# Side-chain substitutions in a minibinder against a formyl transferase domain protein

The target was a formyl transferase N-terminal domain-containing protein.

Target sequence, possibly a single domain of the protein: MNYVFCAYREYSQNVYNKLKKRYKNIFLIKKKEDLTISNIHKIRPKYIFFPDWSWIVPNEIVKLNNCICLHESNLPKFRGGSPIQNQIIKGIEKTKTTAFLMNSKLDAGDILLQQDLSLEGSLDDVISRMEKNDYEIICKIIQGKSKRRKQRGIPSFYKRRTPEQSELINLNHPKSFMYNFIRMLADPYPNAFIRIGKRKIIFKLAKFDGRNLSFQGVIE

Starting binder sequence: SPREEFLEEAEEYLRYKGLDEAIDDVLEGLRDLAMEDDPELAKERFRTYVEDVDEDIKEGEGPFRGMSMEELEEFERRMIELIEAYFERRRRQ

Co-folded model of the target and the binder:
């Protein structure tokens, strides 16, 4: 049985490298241009995994294959883009990694597996938990330890965040909100910033102990 | 409270329609939806849910299976009215 893994981000490459050690017939597609009907047909994969793919998957590939997305929310909540950031900014501390089958509706296909995902701590901590979840879920799906079910419940949808939305326009927010705003936009995301005259303060990281919010940053 | 009243009204309607299998999922979703700041976004979220339910019905699946198009349209109208009434009560406090 052959599998395809479509991923280009660093954390997804870490997941692929672990999967490759365990499964000889898992093939990486890293470039948008290499995701073609011809390339997929040559491989004849049982599953095509999309852990963090930012481009539209061609309709014919979705129709003819089992295309599996990994999405960081308790679907059907937080369909759409930037699920990590859109949940953190709302103060959500516990969510899911959801593996689901693509269909013609964005993030609306049947769920194969879910696993708890904590959104607490640094963005690095969250990404590390995402790597662990992605690896474990994909292994379970390959092993046939998944059970397909419809998404149930009232959905929500949020757009992918843009770099302009990284502006923290002022400091008139609860400290917990500012903590979440800064940490959710740690490197490599467009960092949180505030304008002061001709200059910016760029927030690199934050810590919050419930009373004081501290941060590290640079002035540009 | 307006939120408790809303959820009680919704539960009563769901039981009346014989949608007992759906109650827990719908009420959990309405509890989350009641936290929206924008009433129009809340209603849009519920209309999207009805679209998902319609697909389940077409596939003969889920707790709404067997419901006619007319019954589903009535369900949507009634629930949207309850959502609107909730946001109006919340606005008044």
């Amino acid at each position: 049985m052959n599998y395809v893994f479509c991923a280009y981000r660093e954390y997804s490459q870490n997941v692929y490298n672990k999967l490759k050690k365990r499964y000889k017939n898992i093939f990486l597609i890293k470039k948008k241009e290499d995701l073609t009907i011809s390339n997929i047909h040559k491989i004849r994969p049982k599953y095509i995994f999309f852990p963090d793919w930012s481009w539209i998957v061609p309709n014919e590939i979705v129709k003819l294959n089992n295309c599996i997305c990994l999405h960081e929310s308790n679907l059907p909540k937080f369909r759409g883009g930037s699920p990590i950031q859109n949940q953190i900014i709302k103060g959500i501390e516990k969510t899911k990694t959801t593996a689901f089958l693509m269909n013609s509706k964005l993030d609306a296909g049947d769920i194969l597996l879910q696993q708890d995902l904590s959104l607490e701590g640094s963005l690095d901590d969250v990404i590390s938990r995402m790597e662990k979840n992605d690896y474990e879920i994909i292994c379970k799906i390959i092993q046939g330890k998944s059970k397909r079910r419809k998404q149930r419940g009232i959905p929500s949808f949020y757009k992918r965040r843009t770099p302009e939305q990284s502006e923290l326009i002022n400091l008139n927010h609860p400290k917990s909100f500012m903590y979440n705003f800064i940490r959710m936009l740690a490197d490599p995301y467009p960092n949180a910033f505030i304008r002061i005259g001709k200059r910016k303060i760029i927030f690199k990281l934050a810590k919050f102990d419930g009373r004081n919010l501290s941060f590290q940053g640079v002035i540009e | 409270s307006p939120r408790e009243e809303f959820l009680e009204e919704a539960e009563e309607y769901l039981r009346y329609k014989g949608l007992d299998e759906a109650i827990d999922d719908v009420l959990e979703g309405l509890r989350d939806l009641a936290m929206e700041d924008d009433p129009e976004l809340a209603k849009e979220r519920f209309r999207t849910y009805v679209e998902d339910v319609d697909e389940d019905i077409k596939e003969g699946e889920g707790p709404f299976r067997g419901m006619s198009m007319e019954e589903l349209e009535e369900f949507e109208r009634r629930m949207i009215e309850l959502i609107e009434a909730y946001f109006e009560r919340r606005r008044r406090q």

All structures and binding outcomes here are computed predictions, with no affinity measurements behind them.

## 1. R45A

With R45A, in helix 3, the binder was predicted to bind more weakly than the starting parent sequence. Arginine had hydrogen-bonded to the backbone of target P155 and rested against S156, whereas alanine only grazed target I154 and P155. Binder Y49 also lost its contact with target P155, and binder D52 its salt bridge with target R79, suggesting that arginine helped seat its neighbours.

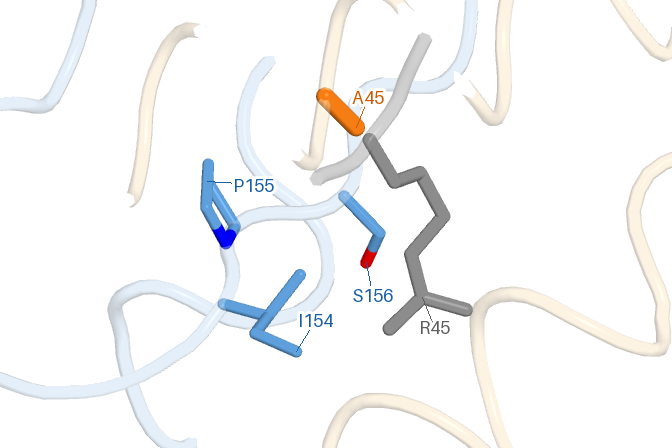
R45A, with the old side chain in gray, the new one in orange, and target I154, P155 and S156 in blue. In every panel, a dashed line is a polar contact in that particular model; the description keeps to bonds found in a majority of the models.

## 2. R45L

Computed binding went down sharply with R45L. Leucine lay against target P155, but its hydrocarbon side chain could not replace the hydrogen bond. Binder T48 and Y49 lost their packing against that proline, and the bridge from binder D52 to target R79 disappeared again.

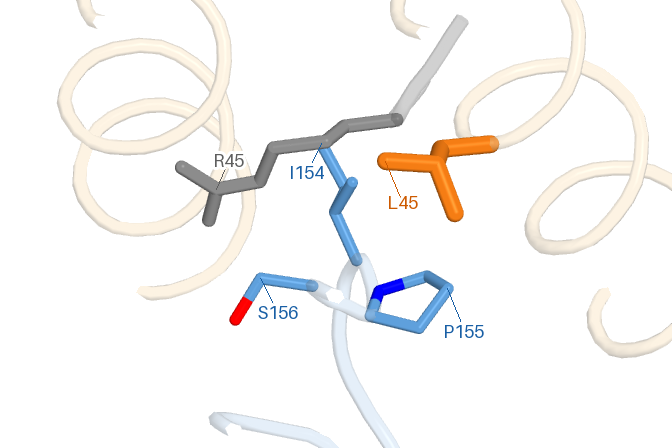
R45L beside target I154, P155 and S156.

## 3. P63Y

The loop substitution P63Y left predicted binding about the same, and the parent sequence was retained. Proline had scarcely reached target R152, while tyrosine both leaned on it and hydrogen-bonded to it. An added contact need not bring a net gain.

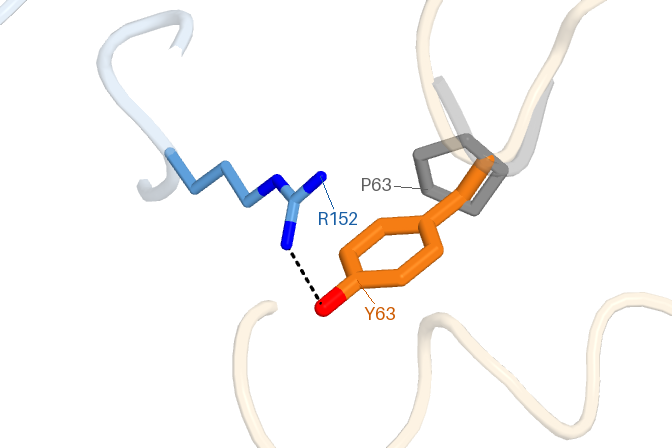
P63Y with target R152.

## 4. E61K

Reversing a charge in the same loop with E61K made little difference to computed binding. Glutamate had only brushed target K150, and lysine found no stable partner, so there was probably little to lose. Elsewhere, binder E36 gained a hydrogen bond to target Y158. The substitution was not kept.

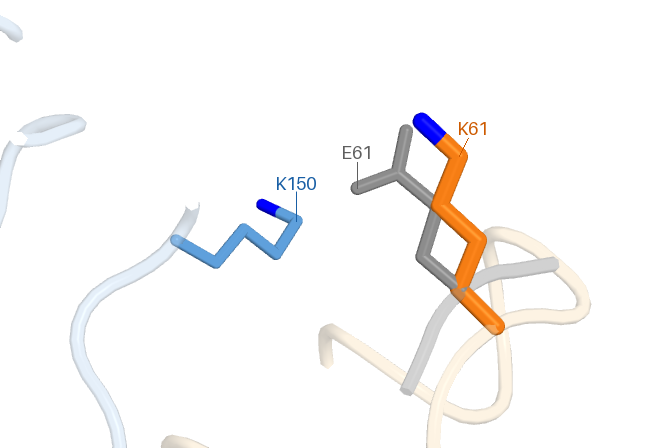
E61K with target K150.

## 5. L30F

The L30F variant, altered in helix 2, was predicted to bind about as tightly as the parent sequence and was set aside. Leucine and phenylalanine both sat against target I154, so the larger ring apparently added nothing to this hydrophobic contact.

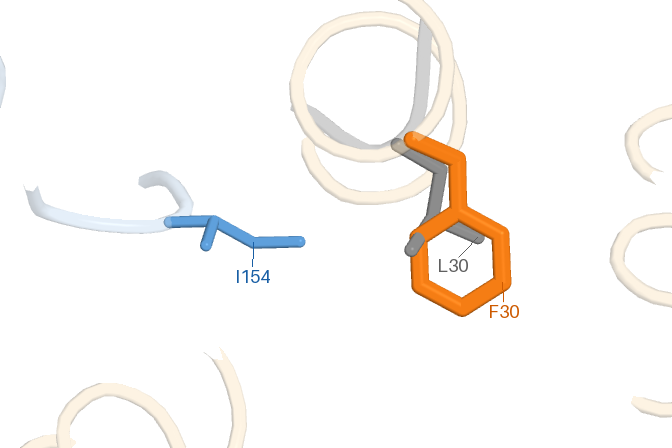
L30F next to target I154.

## 6. R45K

R45K, in helix 3, gave a variant predicted to bind far more weakly. It could not be placed reliably on the target, leaving its contacts unknown. Since lysine preserved the positive charge, arginine's contribution probably depended on its flat, hydrogen-bonding end group, which had reached the backbone of target P155.

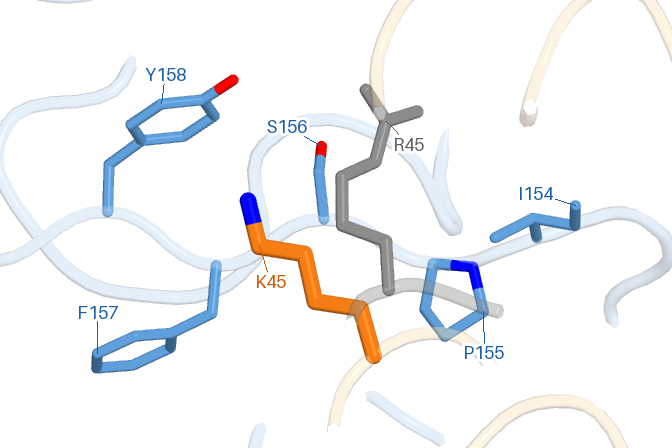
R45K alongside target I154, P155, S156, F157 and Y158.

## 7. D32P

Introducing D32P into helix 2 caused a large drop in computed binding. Aspartate had made only marginal contact with target K77, and the proline variant yielded no dependable model of the complex. Proline lacks the backbone amide hydrogen that a helix relies on, so helix distortion is a likelier cause than loss of that contact.

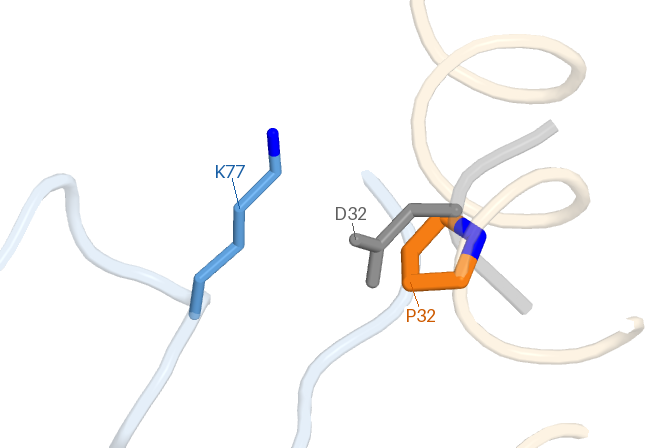
D32P with target K77.

## 8. L30Y

Predicted binding held steady with L30Y, and leucine stayed in the parent sequence. Tyrosine met target I154 just as leucine and phenylalanine had. This helix 2 position seemed to accept either an aliphatic or an aromatic side chain.

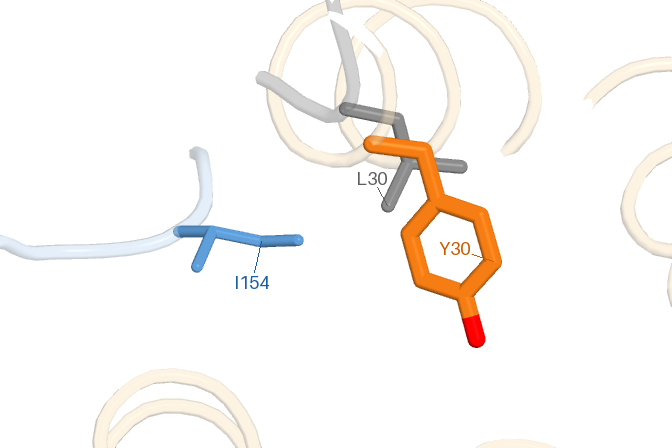
L30Y next to target I154.

## 9. D52W

With D52W in helix 3, the binder was predicted to bind much more weakly. Aspartate had formed salt bridges with target R79 and K105, and no trustworthy bound arrangement emerged for tryptophan. A bulky, neutral ring cannot pair with those charges in the same way, and it may also have crowded the site.

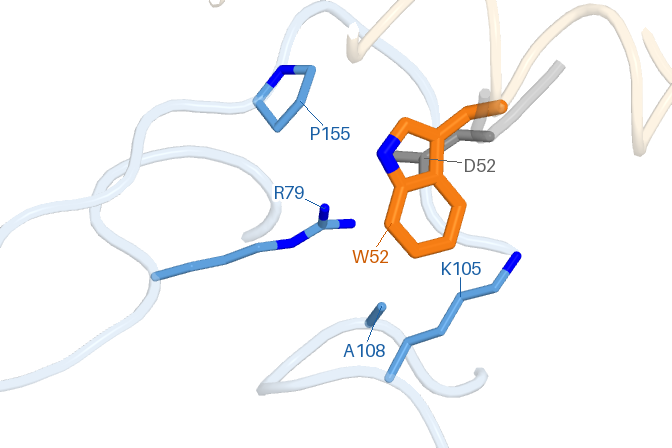
D52W among target R79, K105, A108 and P155.

## 10. Y49R

Computed binding went down steeply with Y49R, also in helix 3. Tyrosine had lain across target G153, I154 and P155, while the arginine variant's placement was uncertain. This largely nonpolar stretch of loop plausibly suits an aromatic face better than a charged group.

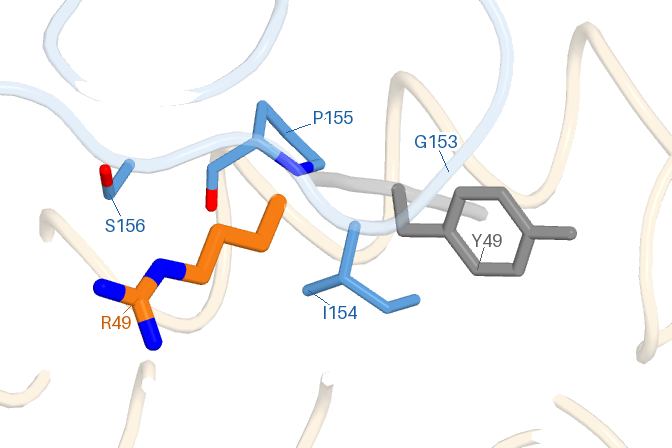
Y49R with target G153, I154, P155 and S156.

## 11. D52E

The helix 3 variant D52E was predicted to bind more tightly and became the parent sequence. Where aspartate had paired with target R79 and K105, glutamate paired only with R79 in this model. Binder D32 gained packing against target K77, and binder E36 a hydrogen bond to target Y158. The extra methylene may have let the binder settle differently while preserving the charge that tryptophan had removed.

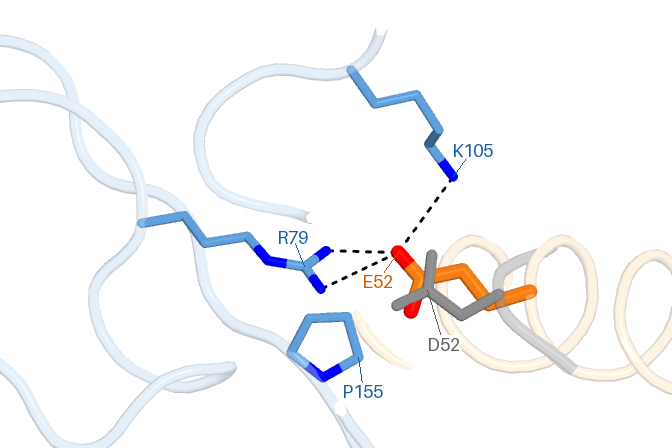
D52E among target R79, K105 and P155.

## 12. D25E

Computed binding went up greatly with D25E, in helix 2, which joined D52E in the parent sequence. Aspartate had just skimmed target R152, whereas glutamate nestled against target G153. Glycine leaves its backbone accessible, and the longer side chain probably helped by reaching it, since the charge was unchanged.

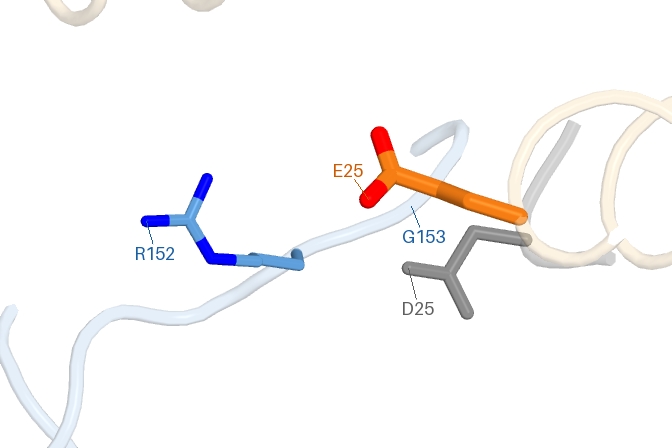
D25E beside target R152 and G153.

## 13. E55P

Placing E55P in helix 3 sent computed binding far down, and it was discarded. In the current parent sequence, glutamate formed a salt bridge with target K105, but proline made no lasting target contact. A bridge from binder E61 to target K150 also vanished. Lost charge pairing and a disturbed helix could both have contributed.

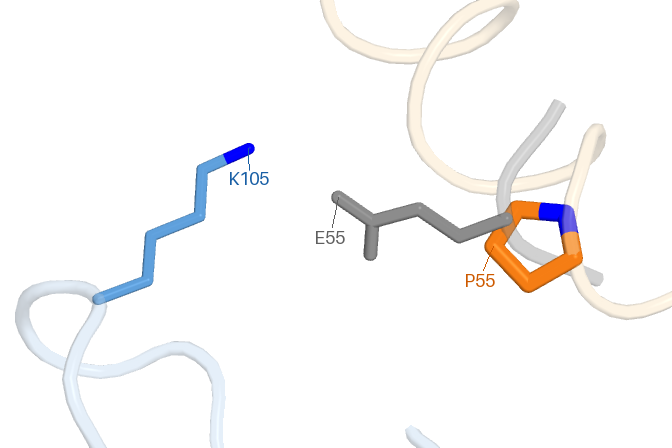
E55P with target K105.

## 14. G62Y

The loop substitution G62Y had no appreciable effect on predicted binding and was not carried forward. A glancing contact with target R152 became a backbone hydrogen bond, while binder E61 lost its salt bridge with target K150. The gain and loss may have cancelled.

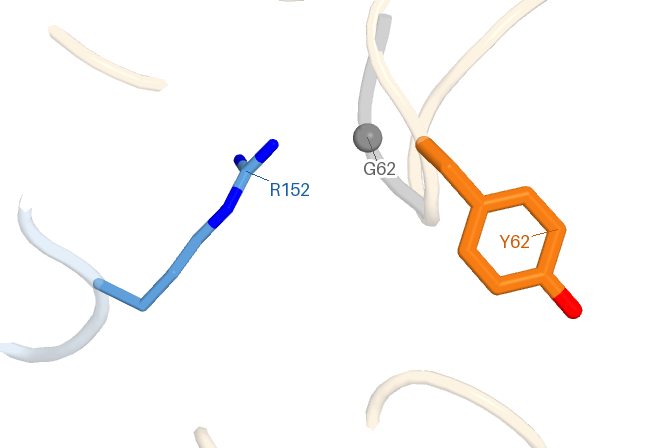
G62Y with target R152.

## 15. R45H

With R45H in helix 3, the binder was predicted to bind more tightly, and the substitution entered the parent sequence. Arginine had contacted target S156 and hydrogen-bonded to the P155 backbone. Histidine instead fitted along target P155, S156, F157 and Y158, hydrogen-bonding to the F157 backbone.

Binder D32 and E36 gained salt bridges with target K77 and K90, respectively, and binder L41 met target Y158. Binder E52 lost a bridge to target K105 that had been present in the preceding parent's model. Histidine shares with arginine a flat group capable of hydrogen bonding, which alanine, leucine and lysine lack. That may explain the pattern, although those three were tried in an earlier parent sequence.

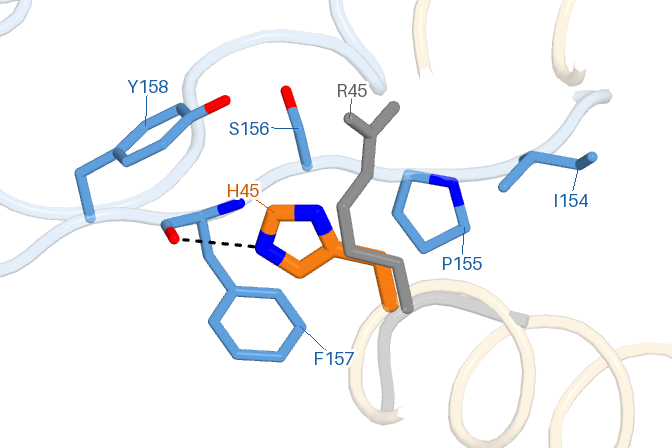
R45H alongside target I154, P155, S156, F157 and Y158.

## 16. E25Q

Computed binding was essentially unchanged by E25Q in helix 2, so glutamate remained. In this parent sequence it rested against both target R152 and G153, and glutamine did likewise. Together with D25E, this suggested that length mattered more than charge here.

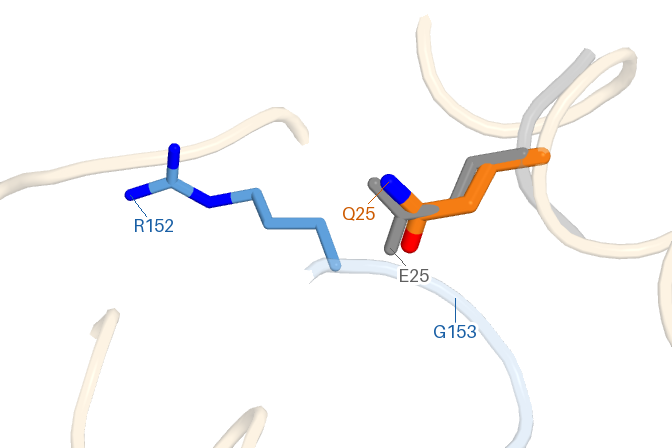
E25Q beside target R152 and G153.

## What this target wants from a binder

The best design combined D25E, R45H and D52E and was predicted to bind far more tightly than the start, with a confidently modelled interface.

Final binder sequence: SPREEFLEEAEEYLRYKGLDEAIDEVLEGLRDLAMEDDPELAKEHFRTYVEEVDEDIKEGEGPFRGMSMEELEEFERRMIELIEAYFERRRRQ

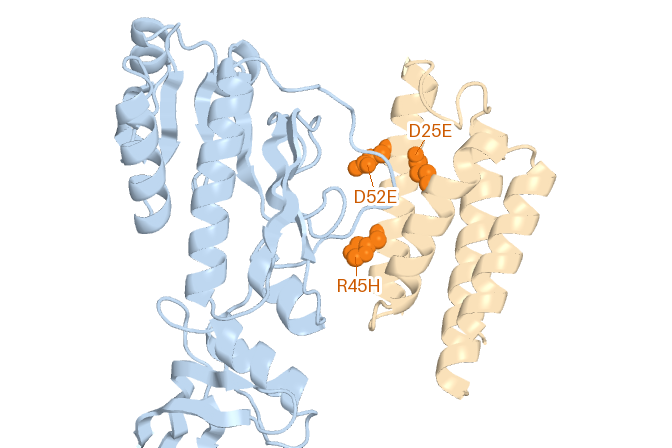
The whole final complex, with the target in pale blue, the binder in pale orange, and the D25E, R45H and D52E side chains as orange spheres.

The predictions favor a binder that covers the target loop from R152 to Y158. On the binder, this means a side chain of glutamate or glutamine length at 25, tyrosine at 49, and histidine at 45 to combine packing with a backbone hydrogen bond. Leucine, phenylalanine and tyrosine serve about equally at binder position 30 against target I154. Binder L41, E44, F46 and T48 complete this surface in the model, though none was varied.

Around that patch, the predictions favor acidic side chains facing the target's basic ones, particularly binder E52 opposite target R79 and probably binder E55 opposite target K105. Binder D32, E36, D56, E59 and E61 extend the modelled charge pairing to target K77, K90, K150 and R152.

The predictions argue against proline at binder helix positions 32 and 55, tryptophan at 52, arginine at 49, and alanine, leucine or lysine at 45. The substitutions tried in the binder loop at 61 to 63 offered no computed advantage, even when they added contacts.